User: The target is a bacterial PIN domain nuclease: MRLLLDTHIWIWSHAEAHKLSSEVARELTNPQNERYLSAVSVWETILLLEKKRIRSKGDFLDWFKRSKLALGLIEVPLNWEIAREIRYTTLGYRDPADRFLVATAKVYDLTLVTADERLMHIPGLKVLANR

The starting nanobody, numbered sequentially, is: QVQLQESGGGLVQAGGSLRLSCAASGSILEKGSAGWYRQAPGKQRELVAAISAYDDTEYANSVKGRFTISRDNAANTVYLQMNSLKPEDTAVYYCNVNLITESLKLGFYWGQGTQVTVSS

The predicted pose of the binder on its target:
């Protein structure tokens, strides 16, 4: 599978693994799978740290470098095609990060890994649900 | 390679106490979070207690106020202090940890389980 990690799934895999289902934990470490991370998730994590909604062990950039290696993360940049795709999302006034993640998954044909039930029912979106 | 070894299980009278230990060994670069799970016969495995990478704790409602999760990072060991034990606490208890190995890979590891039996 070509997995796109939702921002919280990414953070939980390092810091709160009990929030991952056994299926998600297994697929995240399956060597046959690819693990993608959007630039939007990096930005969202920085915002969450600034708002003190999450914590980091030491410097964020050092931690991000370790996470990238530890999960073999493949970068998905934000681009114009993703930005234009947002108009086809059905999320309405939801968090911009969620809209970008859904659009990214659709543009690159990725399977979004998420615990957010509202994202699990979007037409045309492939989802690995963290229940 | 990482291995987890649970210990401290056994038979105890209702109202008694046990302390479970989960010792991690191997090539550990960075420790993440840990949890204790239990599985009674004919039931699904359930989360009992968790401790985050930041030492925040979470408990199942059925054990709040009776069980305490803790860890010793120098000893690579996670503990579950179980007080006021009840017959319904009878189960196999499993520890689970996530960590980064010295080969720079994130993994999720399970212990083999330790039996806790609470007699009335």
């Amino acid at each position: 599978m070509r997995l796109l990690l939702d921002t919280h799934i990414w953070i939980w895999s390092h810091a709160e693994a009990h929030k991952l289902s056994s299926e998600v934990a297994r697929e995240l470490t399956n060597p046959q799978n690819e693990r993608y991370l959007s630039a939007v998730s990096v930005w969202e994590t920085i915002l969450l740290l600034e708002k003190k909604r999450i914590r980091s062990k030491g410097d964020f950039l050092d931690w991000f470098k370790r996470s990238k290696l530890a999960l073999g993360l493949i970068e998905v940049p934000l681009n114009w095609e993703i930005a234009r795709e947002i108009r086809y999302t059905t999320l309405g006034y939801r968090d911009p990060a969620d809209r970008f993640l859904v659009a990214t998954a659709k543009v690159y044909d990725l399977t979004l890994v998420t615990a957010d039930e509202r994202l699990m029912h979007i037409p045309g979106l492939k989802v690995l649900a963290n229940r | 390679q990482v291995q987890l070894q649970e210990s401290g299980g056994g038979l105890v009278q209702a109202g008694g106490s046990l302390r479970l230990s989960c010792a991690a060994s191997g090539s550990i670069l960075e420790k993440g979070s840990a949890g204790w799970y239990r599985q009674a016969p004919g039931k699904q495995r359930e989360l009992v207690a968790a401790i985050s990478a930041y030492d925040d704790t979470e408990y199942a409602n059925s054990v709040k106020g009776r069980f305490t999760i803790s860890r010793d990072n120098a000893a690579n060991t996670v503990y579950l202090q179980m007080n006021s034990l009840k017959p319904e606490d009878t189960a196999v208890y499993y520890c689970n940890v996530n960590l980064i190995t010295e080969s720079l890979k994130l993994g999720f590891y399970w212990g083999q389980g330790t039996q806790v039996t609470v007699s009335s």

Where do they meet?

Model: The site is mostly helical, spanning target residues S13 to T29 and R66 to L71, plus the R55 to K57 loop. All structures and binding changes here are computational predictions, not experimental observations.

User: What does L106N do in the binder's CDR3?

Model: The variant is predicted to bind much worse. Leucine rests against target S13, A70 and L71 and forms a backbone hydrogen bond with A70. With asparagine, no reliable binding arrangement emerges, suggesting that this largely nonpolar patch needs a hydrophobic partner.

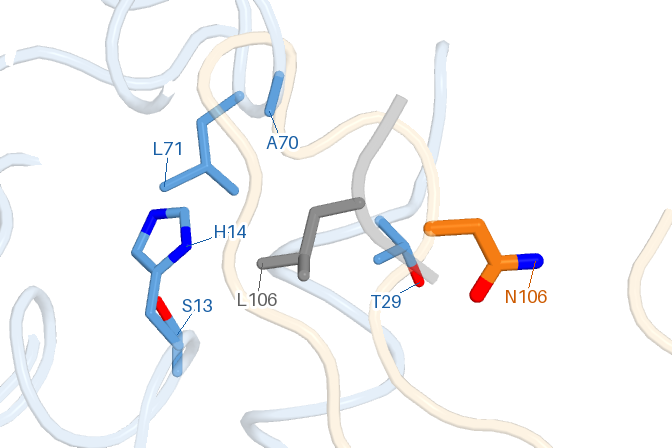
L106N overlaid on the parent pose near target S13, A70 and L71, with the old side chain gray, the new orange and target residues blue. Throughout, dashed lines are the polar contacts of just the one model drawn; the text follows the consensus of the predictions, so the two can differ.

User: What about T101S, in the same loop?

Model: Predicted affinity decreases sharply, and the model cannot place the binder with confidence. Threonine has no consistent target contact, so the interface does not explain why losing a methyl group matters.

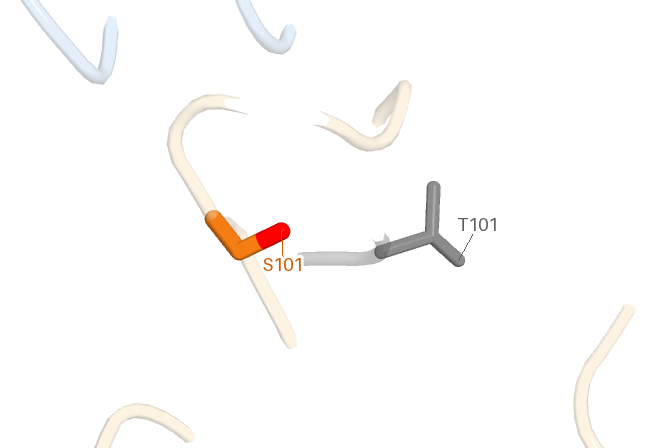
T101S overlaid on the parent pose, with no target residue close enough to show.

User: And L104G, also in CDR3?

Model: This is predicted to bind better and becomes the parent sequence. Leucine only grazes target L69 and A70, whereas glycine makes a backbone hydrogen bond with A70. Its flexibility probably lets the loop settle closer to the helix.

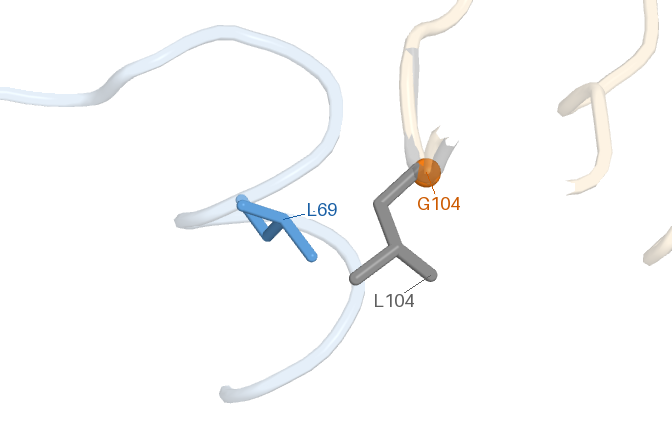
L104G beside target L69.

User: How does Y54L/D55N fare in CDR2?

Model: It is predicted to bind far worse, with no dependable pose. Binder Y54 lies against target A15, R55 and K57 and hydrogen-bonds to the R55 backbone, while binder D55 has no stable contact. Losing the ring and hydroxyl is a plausible cause, but the mutations are not separated.

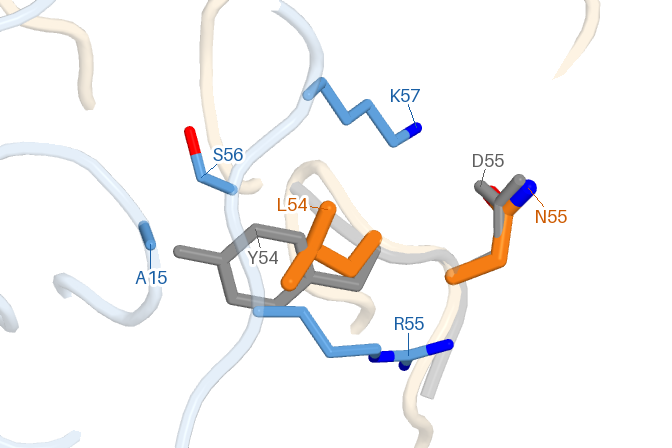
Y54L/D55N overlaid on the parent pose near target A15, R55, S56 and K57.

User: What happens with L29D/G32L in CDR1?

Model: Predicted affinity increases, making this the new parent sequence. Binder position 29 has no lasting contact either way, but L32 sits against target H14, which glycine only brushed. Binder Y54 also gains contact with target S56, and binder E58 no longer sits near the like-charged target E16. In exchange, binder N98 loses its bond to target H14, and binder I100 leaves target A70. Covering the histidine ring may help, though neither mutation can take sole credit.

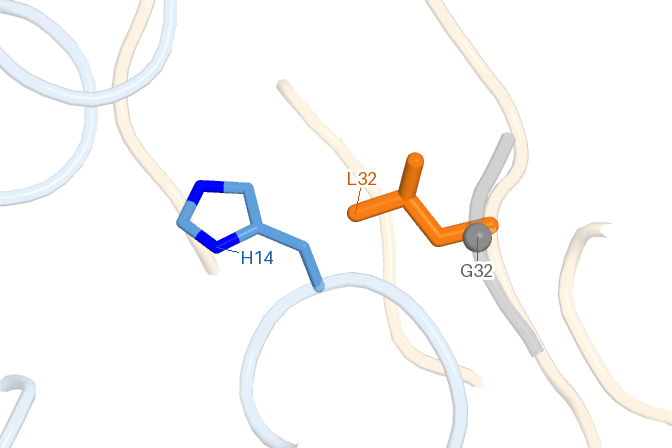
G32L beside target H14.

User: What about Y54T/E58K in CDR2?

Model: The variant is predicted to bind much worse. Threonine keeps contact with target R55 and S56 but loses A15 and K57, and lysine gives up glutamate's hydrogen bond to target H18. Binder G104 and K105 also lose their bonds to target A70 and L69. Threonine may be too small to replace the ring, though either mutation could be responsible.

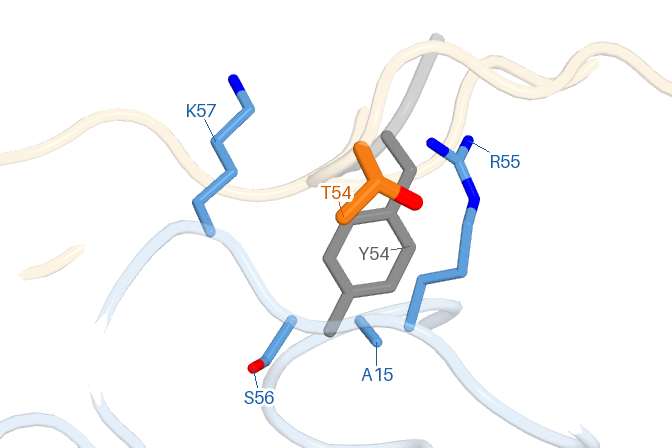
Y54T among target A15, R55, S56 and K57.

User: Does K31L in CDR1 change anything?

Model: Predicted affinity is about the same, so the parent sequence stays. Neither side chain engages the target consistently. Binder E30 loses its salt bridge with target R66 while binder N98 regains its bond to the target H14 backbone, changes that may offset each other.

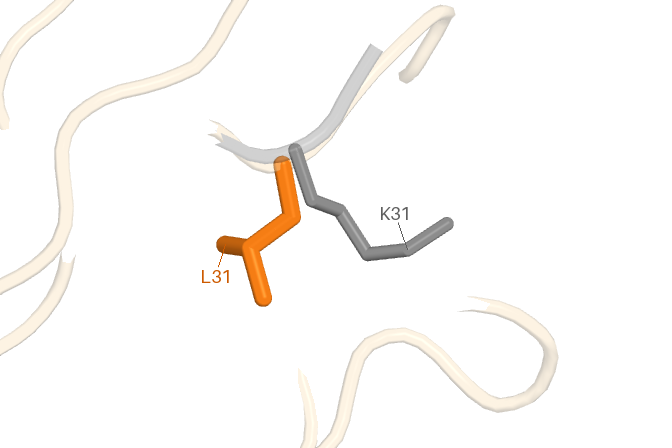
K31L, with no target residue within drawing range.

User: And S33G/S52D, across CDR1 and CDR2?

Model: It is predicted to bind about as well as the parent sequence, which is retained. Glycine loses serine's hydrogen bond to the target A17 backbone. Position 52 goes from skimming target A15 and E16 to pressing an aspartate against E16, where added contact may be cancelled by charge repulsion.

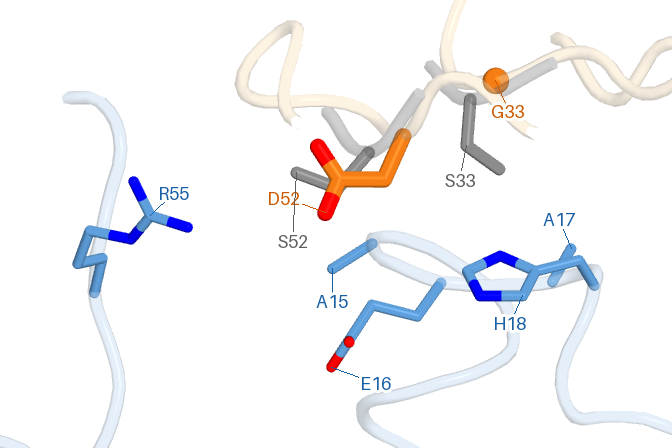
S33G/S52D near target A15, E16, A17 and H18.

User: What does S33E/A50N do in those loops?

Model: Predicted affinity decreases. Glutamate extends serine's reach from target A17 to E16 and H18, with new hydrogen bonds, and asparagine adds a bond to H18, which alanine simply touched. However, binder L47 in the framework loses target H18, binder Y54 loses target S56, and binder N98 loses its bond to target S13. The larger polar residues may crowd out existing contacts.

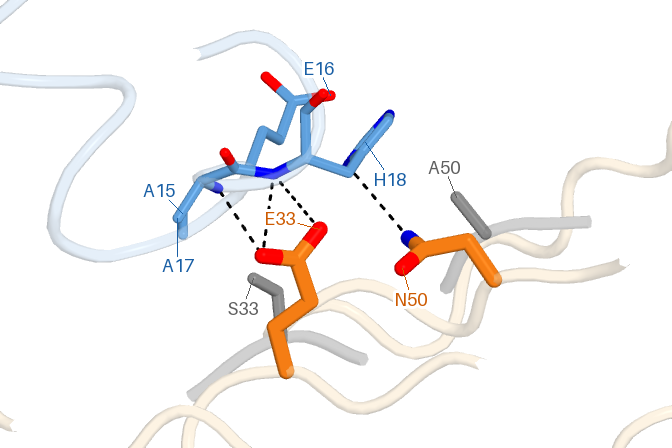
S33E/A50N near target A15, E16, A17 and H18.

User: How about A50Q/G104F, in CDR2 and CDR3?

Model: This variant is predicted to bind far worse. Glutamine adds a hydrogen bond to target H18, but phenylalanine loses glycine's backbone bond with target A70 and makes only glancing contact. Binder K105 also loses its bond to target L69, although binder I100 regains target A70. Bulk at 104 probably hinders the loop's approach, as leucine seemed to, but A50Q may contribute.

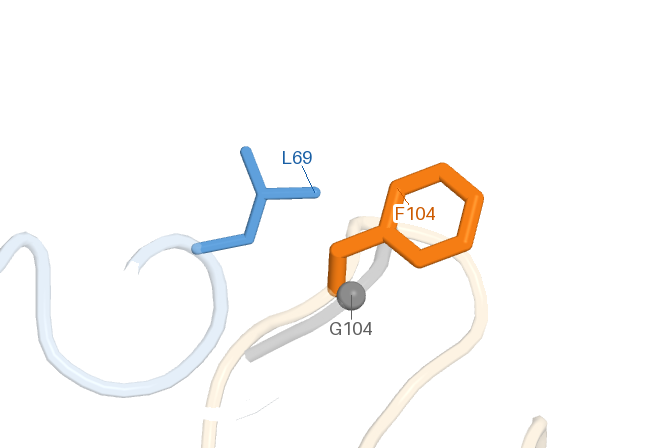
G104F beside target L69.

User: What follows from K105R/F108N in CDR3?

Model: Predicted affinity decreases steeply, and the binder's placement becomes uncertain. In the parent sequence, K105 bonds to the target L69 backbone and F108 nestles among target S13, A17, L20, A25 and T29. A small amide seems ill suited to that mostly nonpolar surface, though this pair alone cannot assign blame.

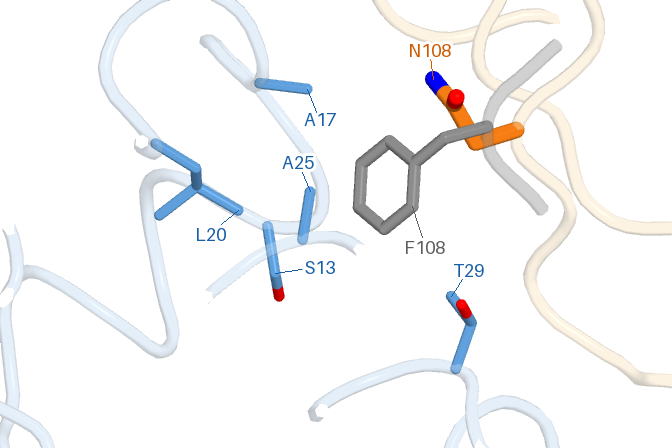
F108N near target S13, A17, L20, A25 and T29.

User: And E58F/F108Y, in CDR2 and CDR3?

Model: Predicted affinity is essentially unchanged, and the parent sequence stays. Tyrosine keeps the contacts of F108 and adds a hydrogen bond to the target S13 backbone. F58 leans against target H18 instead of bonding to it. Both sites appear to accept an aromatic ring, although opposing effects could be hidden.

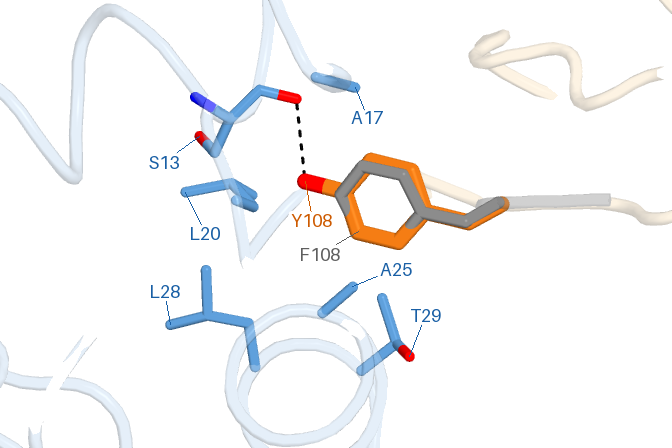
F108Y among target S13, A17, L20, A25 and T29.

User: What about S33K/D56N, in CDR1 and CDR2?

Model: It is predicted to bind much worse, and no trustworthy complex emerges. Asparagine lacks the charge behind binder D56's salt bridge with target R55, while lysine puts a long chain where serine bonds to the target A17 backbone. Either could explain the result.

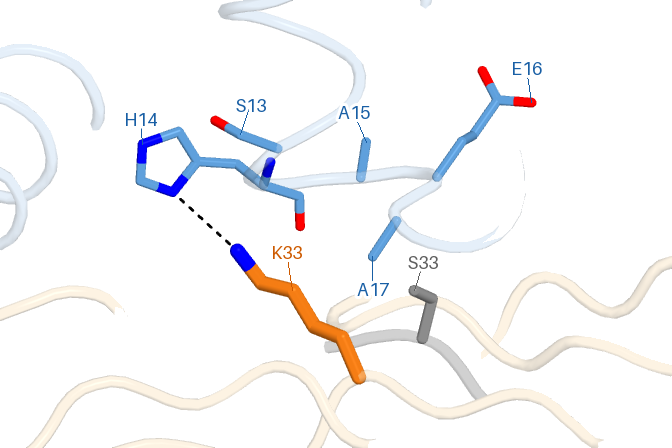
S33K near target S13, H14, A15, E16 and A17.

User: How does L99I fare in CDR3?

Model: It is predicted to bind much like the parent sequence and is not adopted. Both residues are similarly hydrophobic, and neither holds a contact with the target.

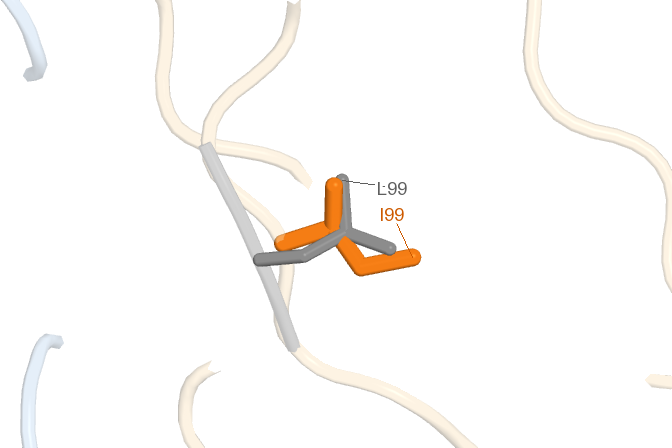
L99I, with no target residue near enough to appear.

User: What does K105R do alone?

Model: Predicted affinity holds level, leaving the parent sequence in place. Arginine loses lysine's bond to the target L69 backbone and just brushes target A70, so that bond seems dispensable. This points to F108N as the likely problem in K105R/F108N.

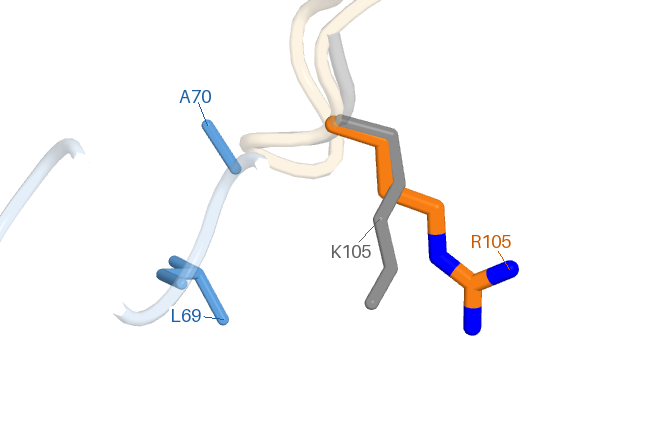
K105R beside target L69 and A70.

User: And L32Q in CDR1?

Model: The variant is predicted to bind about equally well, so leucine stays. Glutamine keeps the contact with target H14 and adds a hydrogen bond to it, while binder N98 and I100 regain target H14 and A70, respectively. Reaching the histidine may matter more than being hydrophobic.

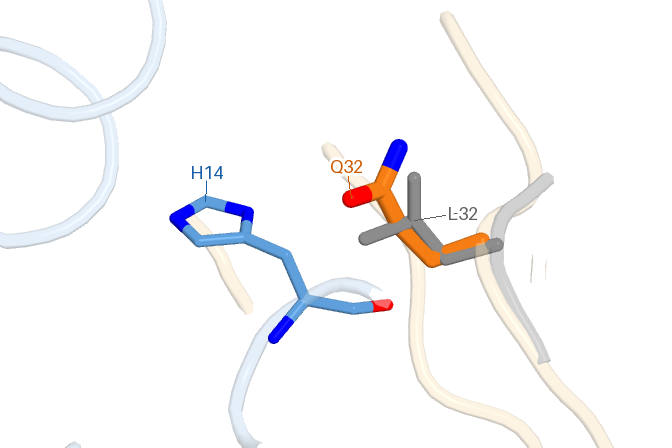
L32Q beside target H14.

User: What happens with G104W/F108V in CDR3?

Model: Predicted affinity decreases greatly, with no convincing pose. Tryptophan adds bulk where glycine bonds to target A70, and valine removes the ring that spans target S13 to T29. Both fit earlier patterns, but their effects cannot be separated.

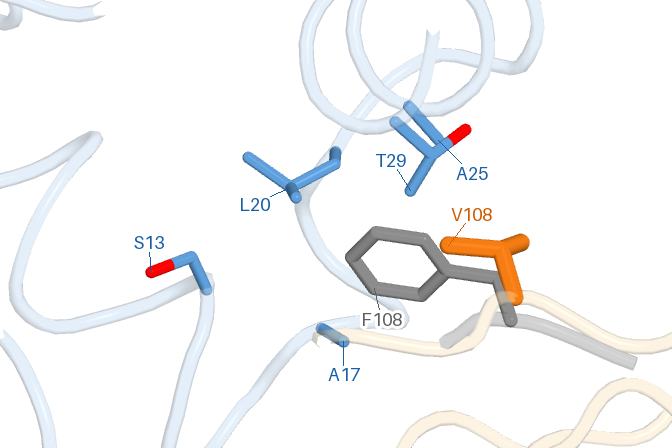
F108V near target S13, A17, L20, A25 and T29.

User: Which design comes out best?

Model: The one carrying L29D/G32L/L104G, which is predicted to bind better than the starting nanobody and has a confidently modelled interface: QVQLQESGGGLVQAGGSLRLSCAASGSIDEKLSAGWYRQAPGKQRELVAAISAYDDTEYANSVKGRFTISRDNAANTVYLQMNSLKPEDTAVYYCNVNLITESGKLGFYWGQGTQVTVSS

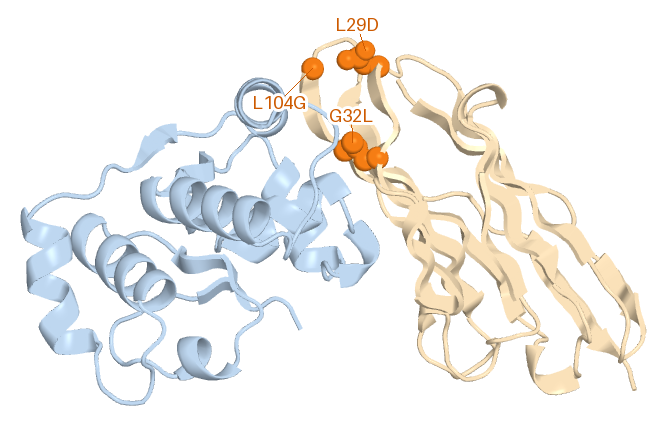
The final complex, with the target pale blue, the binder pale orange and side chains that differ from the start as orange spheres.

User: What does this target want from a binder?

Model: In CDR3, the predictions favor hydrophobic L106 against target A70 and L71, an aromatic ring at 108 over target A17, L20 and A25, and glycine at 104 for backbone bonding to target A70. They also favor keeping binder T101, for reasons the contacts do not show.

On evidence from paired mutations, they favor binder Y54 and acidic D56 against the target's R55 loop, and small residues at binder positions 33 and 50 near target A17 and H18. Leucine or glutamine at binder position 32 suits target H14.

They argue against bulk at 104, shrinking the rings at 54 or 108, a small polar residue at 106, and extra hydrogen bonds around target H18 that come at the expense of established contacts.